The surface that this binder covers on cytochrome c5, from Gammaproteobacteria, has two main parts. One is a helix and the loop after it, presenting valine, alanine and leucine side chains. The other is made of short strands and a loop rich in proline and glycine that ends in acidic residues.

The target sequence is: MKISAYPSIAVVAILLSACSESPEQVALEQGKAIWEGTCAVCHAQGLAGSPPIGNKKMWAKRIEKGLPVLFEHAKNGFSGETGLMPPRGGNEDLTDHQVELAVKYMVSQSQ

The starting design, a minibinder of 72 residues, is: DRIVREARELFQQMARFALELTKNFSPEERRARRRYKLKTIEAMRKFMAKKYGKEEELKREFEEVARKMLGL

The two are predicted to dock like this:
Amino acid sequence: MKISAYPSIAVVAILLSACSESPEQVALEQGKAIWEGTCAVCHAQGLAGSPPIGNKKMWAKRIEKGLPVLFEHAKNGFSGETGLMPPRGGNEDLTDHQVELAVKYMVSQSQ
Amino acid sequence: DRIVREARELFQQMARFALELTKNFSPEERRARRRYKLKTIEAMRKFMAKKYGKEEELKREFEEVARKMLGL
Repeated sequence: MKISAYPSIAVVAILLSACSESPEQVALEQGKAIWEGTCAVCHAQGLAGSPPIGNKKMWAKRIEKGLPVLFEHAKNGFSGETGLMPPRGGNEDLTDHQVELAVKYMVSQSQ
Repeated sequence: DRIVREARELFQQMARFALELTKNFSPEERRARRRYKLKTIEAMRKFMAKKYGKEEELKREFEEVARKMLGL
């Protein structure tokens, strides 16, 4: 009597369902892509008085102000005593949500 | 005069970063990526002009960086 059972479809289905990321990880990956395309010109090296991504000391003062303030500055532009940030990092095509994703990415790398 | 000098230096720094980021791409991809980065430099110029005036001087410095450093 021949046994024709091979690894079941259930094993294949388990492998197919194992590739999900959390919604938060997806959002951070989207924010990274937006940052690389627009924000990195200044934020990679700290040009125009901007805090470089990953610099915890410079970012701590900004993070202390809270995400709502950081979002507002990124969306509408900000000029302070030492720094200039054009609205949306200089890309008028970014939506509010895309700007927020890029800010969250930078904060995630800088705390 | 000081503002214009600082803007020129900033535009040059931003352009040097764009050159570094794009140096290993094909010629066609390099041009496209540099044109995209130039949009950010132009936005900075416009933002500085709004804050400080000096529109014609800043435009001249921007156009010089675009042409001489980025080939655009």

All structures and outcomes here are computational predictions, judged at the interface, and none is a measurement.

The binder meets the target with two helices. Helix 1 lays Leu10, Gln13, Met14 and Phe17 against the target stretch from Ala40 to Ala48. Helix 2 also touches target Val41, then extends over the strands and loop around Leu84, Pro86 and Gly90. Each candidate is made from the template, meaning the best design so far, and compared with it.

The first candidate changes binder lysine 51 to valine, in helix 2, and ranks about level with the template. Both side chains rest against target Ser79, so this contact appears to need neither the length nor the charge of lysine. The substitution is not kept.

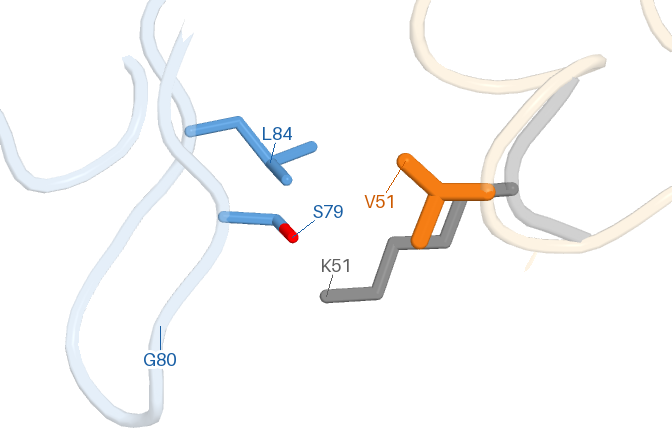
Lysine 51 to valine, with the old side chain in gray, the new one in orange, and target Ser79, Gly80 and Leu84 in blue. Here and below, any dashes link polar atoms that lie close in one sampled model; the discussion ignores those that don't recur across predictions.

Changing methionine 48 to phenylalanine, one turn back along helix 2, is predicted to diminish binding. The methionine lies against target Leu84, whereas the phenylalanine cannot be placed reliably. A rigid ring may fit poorly where a flexible chain can adapt, and Met48 stays.

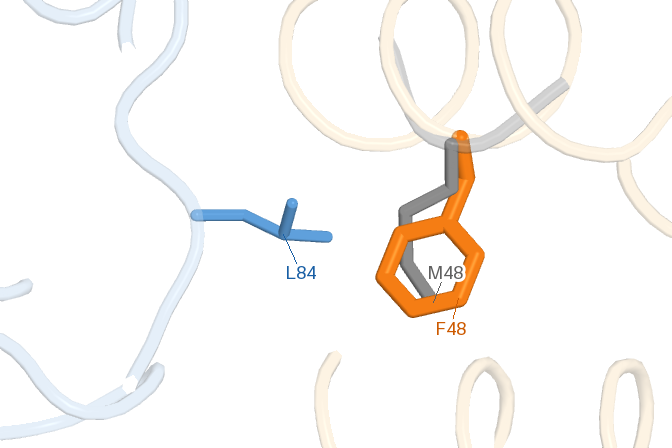
Methionine 48 to phenylalanine, beside target Leu84.

In helix 1, phenylalanine 17 to tryptophan leaves predicted binding essentially unchanged. Phenylalanine touches target Ala40, Val41, Ala44 and Gln45. Tryptophan covers the same patch and adds a hydrogen bond to the Ala40 backbone, while binder Leu21 also reaches Ala40. These additions bring no evident advantage, so the template stands.

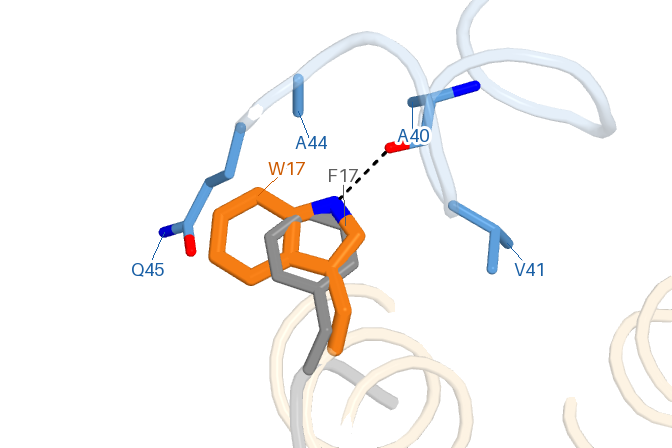
Phenylalanine 17 to tryptophan, with target Ala40, Val41, Ala44 and Gln45.

With lysine 39 to isoleucine, in helix 2, the candidate ranks about the same. The lysine forms a salt bridge with target Asp93, while isoleucine only grazes Gly90 and Asn91. The hydrogen bond from binder Tyr36 to target Asn91 also disappears. Such polar links may contribute little on balance because water competes for them. Lys39 is retained.

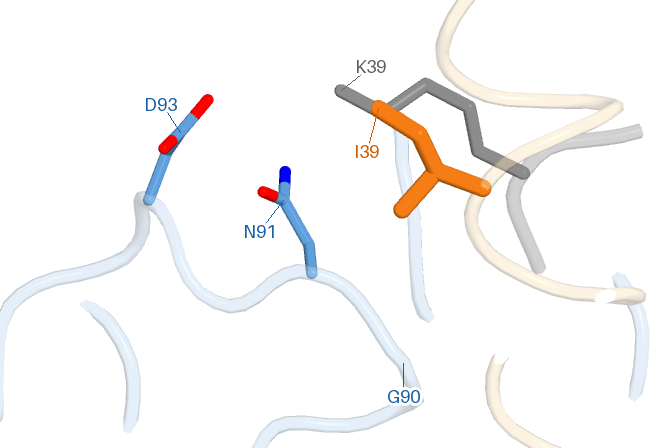
Lysine 39 to isoleucine, near target Gly90, Asn91 and Asp93.

Substituting phenylalanine 47 to alanine, also in helix 2, makes no clear difference to the ranking. The ring spans target Gly77, Phe78 and Leu84 through Pro87, and alanine reaches only Leu84. Elsewhere, binder Met44 gains contact with target Ala48, and binder Lys51 hydrogen-bonds to the backbone of target Gly80, which may offset the loss. The template keeps Phe47.

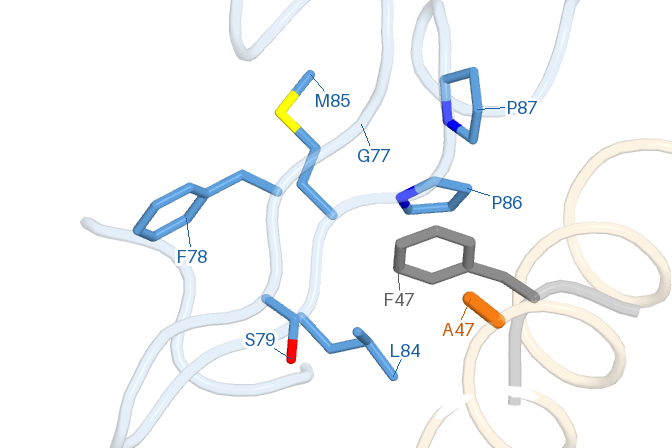
Phenylalanine 47 to alanine, facing target Gly77 to Ser79 and Leu84 to Pro87.

The next candidate combines leucine 10 to proline in helix 1 with phenylalanine 47 to glycine and tyrosine 52 to phenylalanine in helix 2, and it ranks far lower. In the template, Leu10 touches target Ala48, Phe47 covers its broad patch, and Tyr52 skims target Leu84. None of the replacements has a dependable modelled position. Proline and glycine both tend to destabilize helices, a plausible cause, but their effects are not separated. All three substitutions are dropped.

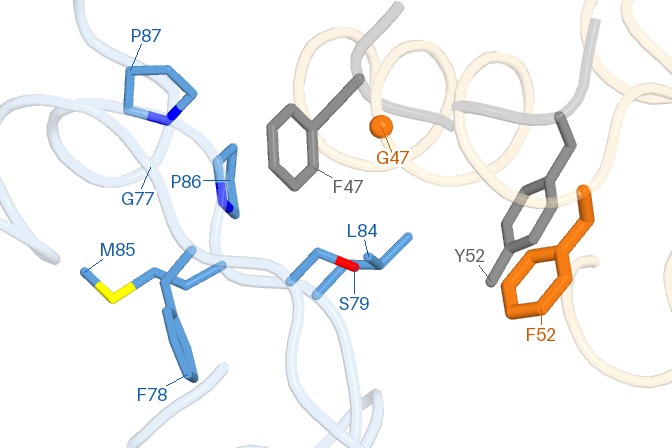
Phenylalanine 47 to glycine and tyrosine 52 to phenylalanine, with target residues including Phe78, Leu84 and Pro86.

Alanine 18 to isoleucine, in helix 1, is predicted to boost binding. Alanine makes no consistent contact with the target, but the longer, branched isoleucine reaches Val41. Burying more of this nonpolar side chain probably explains the gain. The candidate with Ile18 becomes the template.

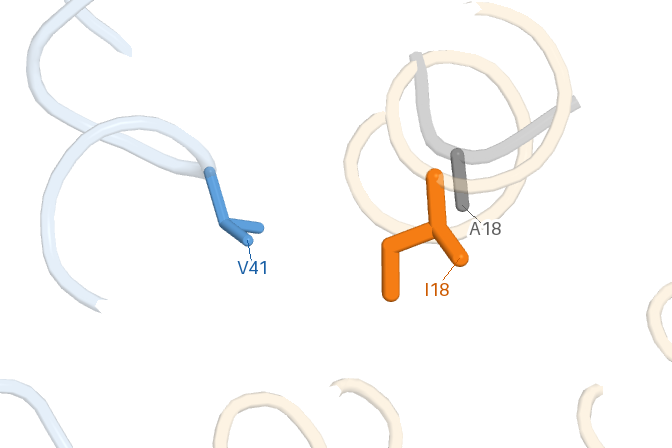
Alanine 18 to isoleucine, next to target Val41.

Together, methionine 14 to arginine, phenylalanine 17 to leucine and lysine 39 to arginine are predicted to diminish binding sharply. Binder Met14 and Phe17 both lean on target Val41, and Lys39 pairs with target Asp93; where their replacements sit is uncertain. A charge at position 14 could be costly beside a nonpolar valine, although this candidate does not test it alone. The template is unchanged.

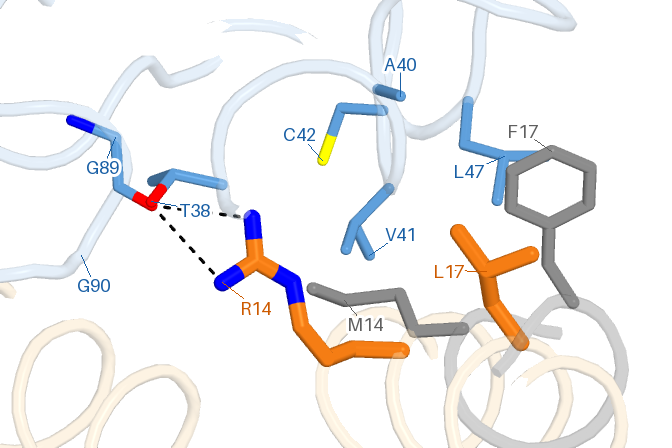
Phenylalanine 17 to leucine and methionine 14 to arginine, with target residues including Ala40, Val41, Cys42 and Leu47.

A candidate carrying lysine 37 to glutamate, phenylalanine 47 to methionine and tyrosine 52 to glutamine, all in helix 2, ranks much lower. The template's Lys37 donates hydrogen bonds to the backbone of target Glu36 and Gly37, while Phe47 and, marginally, Tyr52 meet the region around Leu84. The prediction leaves the new residues' positions unresolved. Glutamate cannot donate those bonds and might be repelled by Glu36, which could be part of the cause. Nothing is carried forward.

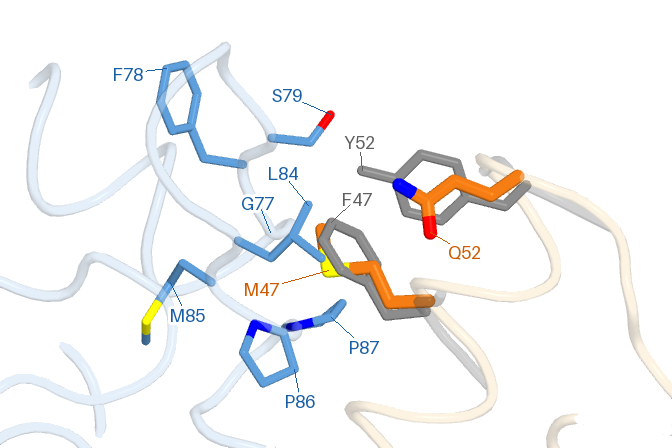
Phenylalanine 47 to methionine and tyrosine 52 to glutamine, by target Gly77 to Ser79 and Leu84 to Pro87.

Changing alanine 43 to phenylalanine, in helix 2, gives a candidate that ranks lower. Alanine's methyl group sits directly against target Gly90, and the ring finds no well-defined place. There seems to be little room beside this loop, and the substitution is discarded.

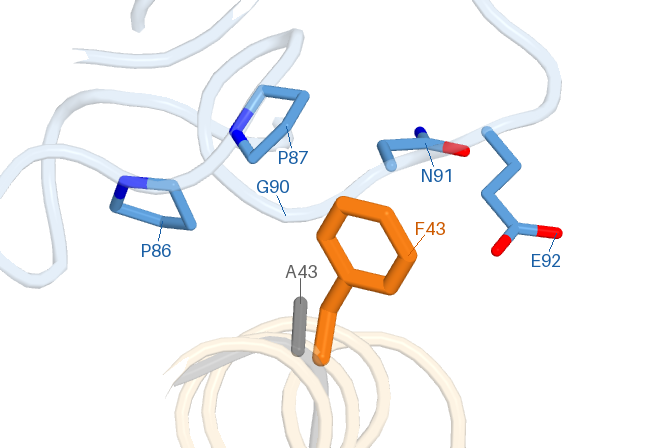
Alanine 43 to phenylalanine, with target Pro86, Pro87, Gly90, Asn91 and Glu92.

Threonine 40 to leucine, alanine 43 to glutamine and phenylalanine 47 to histidine are jointly predicted to diminish binding greatly. The original residues line one face of helix 2, meeting target Val41, Gly90 and the patch around Pro86, respectively. No reliable contacts can be read for their successors. Crowding at position 43 would agree with the preceding result, though the other substitutions may contribute. The template again stands.

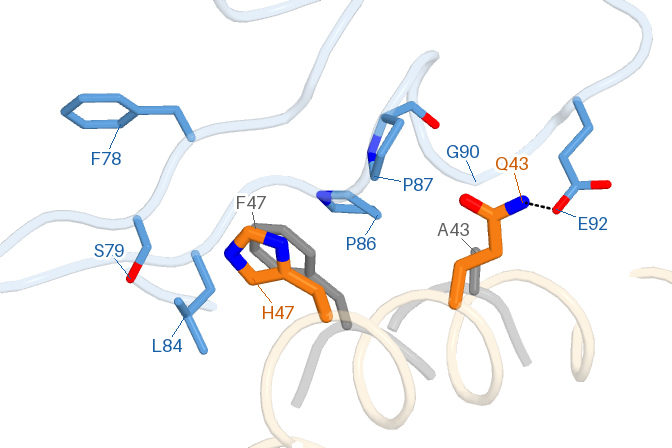
Phenylalanine 47 to histidine and alanine 43 to glutamine, with target residues including Phe78, Pro86 and Gly90.

With alanine 43 to glycine, the candidate ranks far higher. Alanine presses on target Gly90, whereas glycine only brushes Pro86 and Gly90. The new contacts arise nearby: binder Lys39 meets target Asn91, binder Thr40 meets target Thr38, and binder Lys46 forms a salt bridge with target Glu92. Removing the methyl group probably lets helix 2 settle closer to the loop, outweighing glycine's usual cost to a helix. Gly43 joins Ile18 in the template.

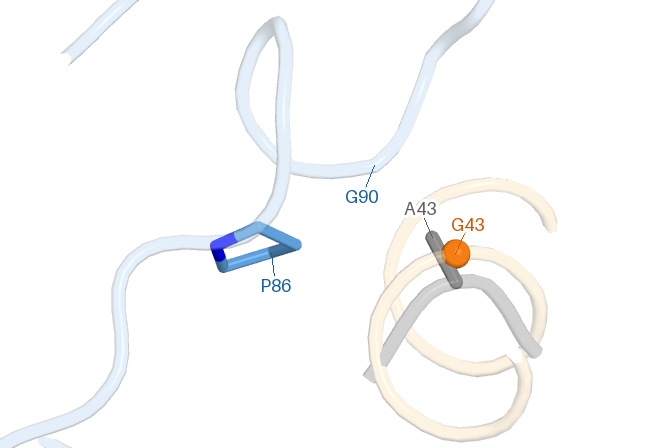
Alanine 43 to glycine, opposite target Pro86 and Gly90.

The combination of phenylalanine 17 to serine, tyrosine 36 to phenylalanine and phenylalanine 47 to tyrosine is predicted to boost binding. In helix 1, Ser17 gives up the ring's contacts with target Ala44 and Gln45 but still touches Val41 and hydrogen-bonds to its backbone, and binder Leu21 gains contact with target Ala40. In helix 2, Phe36 stays against target Gly37 but loses the hydrogen bond to Asn91. Binder Tyr47 preserves the ring's packing and adds hydrogen bonds to the backbone of target Phe78 and Ser79. The new hydroxyl groups may help by satisfying backbone polar groups, but no single substitution can be credited. All three enter the template.

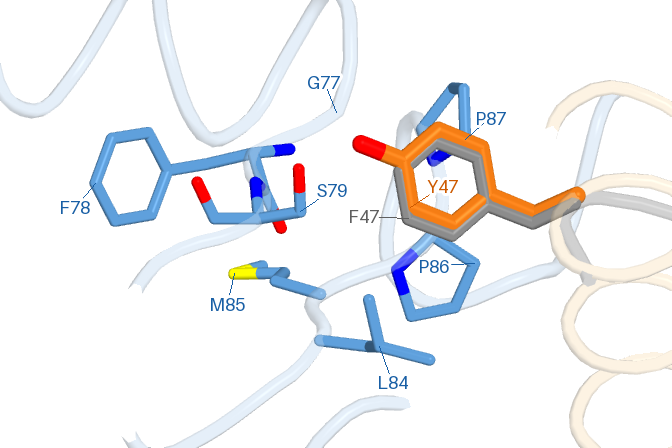
Phenylalanine 47 to tyrosine, with target Gly77 to Ser79 and Leu84 to Pro87.

Serine 17 to leucine ranks lower than this template. Leucine touches target Val41, Gln45 and Leu47, but it cannot make serine's hydrogen bond to the Val41 backbone, and binder Leu21 loses its contact with Val41. Those losses seem to outweigh the added packing, so Ser17 stays.

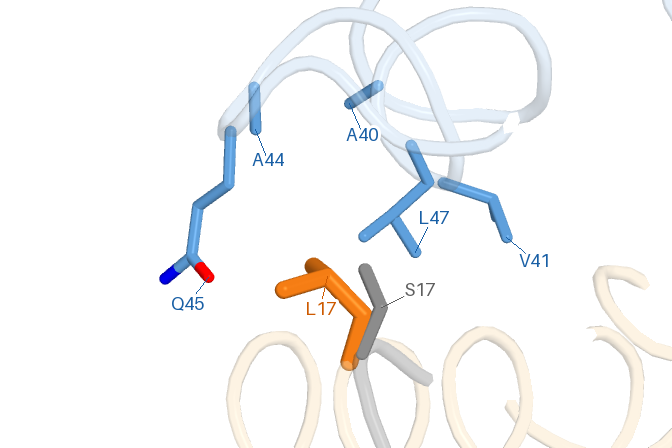
Serine 17 to leucine, with target Ala40, Val41, Ala44, Gln45 and Leu47.

Making lysine 37 to glutamine, threonine 40 to proline and tyrosine 47 to phenylalanine at once has little effect on predicted binding. Gln37 still touches target Val41 and bonds to the Glu36 backbone, though no longer to Gly37. Pro40 meets target Thr38 and Val41 as threonine does, and Phe47 keeps the ring contacts without the hydrogen bonds. Those bonds therefore look dispensable in this combination. The contacts do not explain why proline is tolerated within helix 2. The candidate is not adopted.

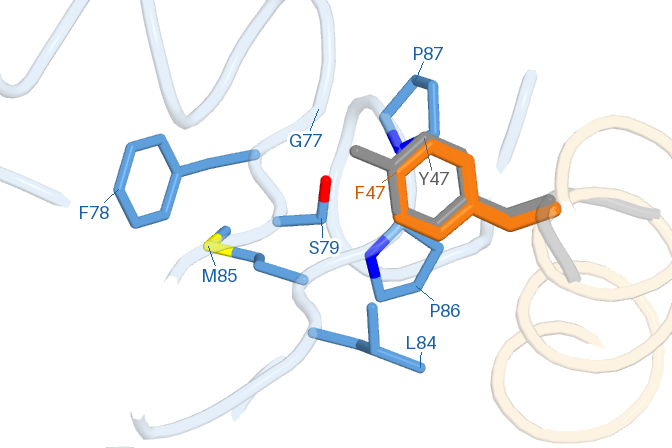
Tyrosine 47 to phenylalanine, against target residues including Phe78, Ser79, Leu84 and Pro86.

A candidate with glutamine 13 to glutamate and methionine 14 to phenylalanine in helix 1, plus methionine 44 to tyrosine in helix 2, ranks far lower. Glu13 touches target Leu47 as glutamine does. Phe14 adds target Leu47 and Ala48 to methionine's contacts with Val41 and Cys42, and Tyr44 adds Ala48 to Leu84 and Pro86. Binder Thr40 trades its packing against target Thr38 for hydrogen bonds to the Thr38 and Gly89 backbones. These contacts do not account for the drop; strain from the rings or a charge beside Leu47 is possible. The substitutions are rejected.

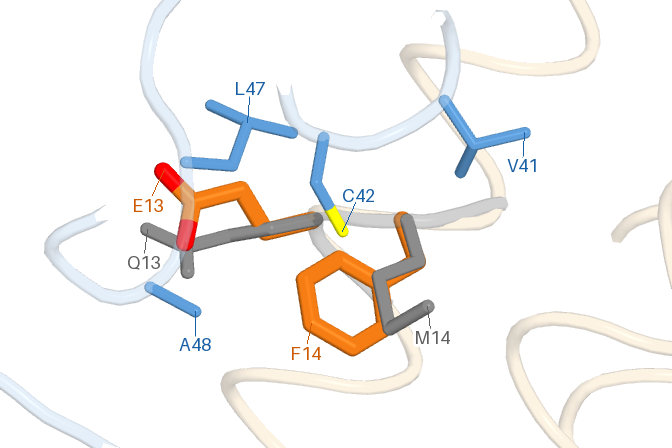
Methionine 14 to phenylalanine and glutamine 13 to glutamate, with target Val41, Cys42, Leu47 and Ala48.

The best design overall carries Ser17, Ile18, Phe36, Gly43 and Tyr47, and it ranks far higher than the start.

Its sequence is: DRIVREARELFQQMARSILELTKNFSPEERRARRRFKLKTIEGMRKYMAKKYGKEEELKREFEEVARKMLGL

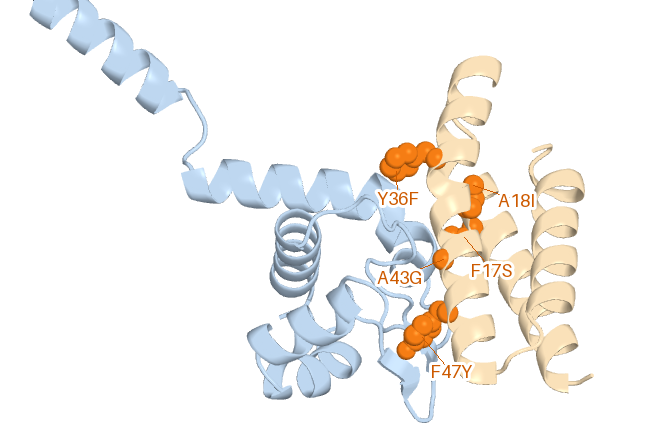
The whole final complex, with the target in pale blue, the binder in pale orange, and side chains that differ from the start as orange spheres.

On this target, the predictions favor a binder that surrounds Val41 with nonpolar packing, supplied here by binder Met14, Ile18 and Leu21 with help from Lys37 and Thr40. Position 18 benefits from a hydrophobic side chain long enough to reach that valine, and at position 17 a hydrogen-bonding serine is preferred to leucine. The clearest preference is for glycine at binder position 43, opposite target Gly90, with Lys39 and Lys46 nearby to meet the acidic loop, although the charge at 39 appears optional where tested.

Around target Leu84 and Pro86, the favored design uses flexible methionines at 44 and 48 and a tyrosine at 47, though alanine at 47 is tolerated in the starting design. The predictions argue against bulk at 43 and phenylalanine at 48. Less certainly, since these appear only in combinations, they also disfavor proline at 10 with glycine at 47, new charges at 13 or 14, glutamate at 37, and aromatic rings at 14 and 44.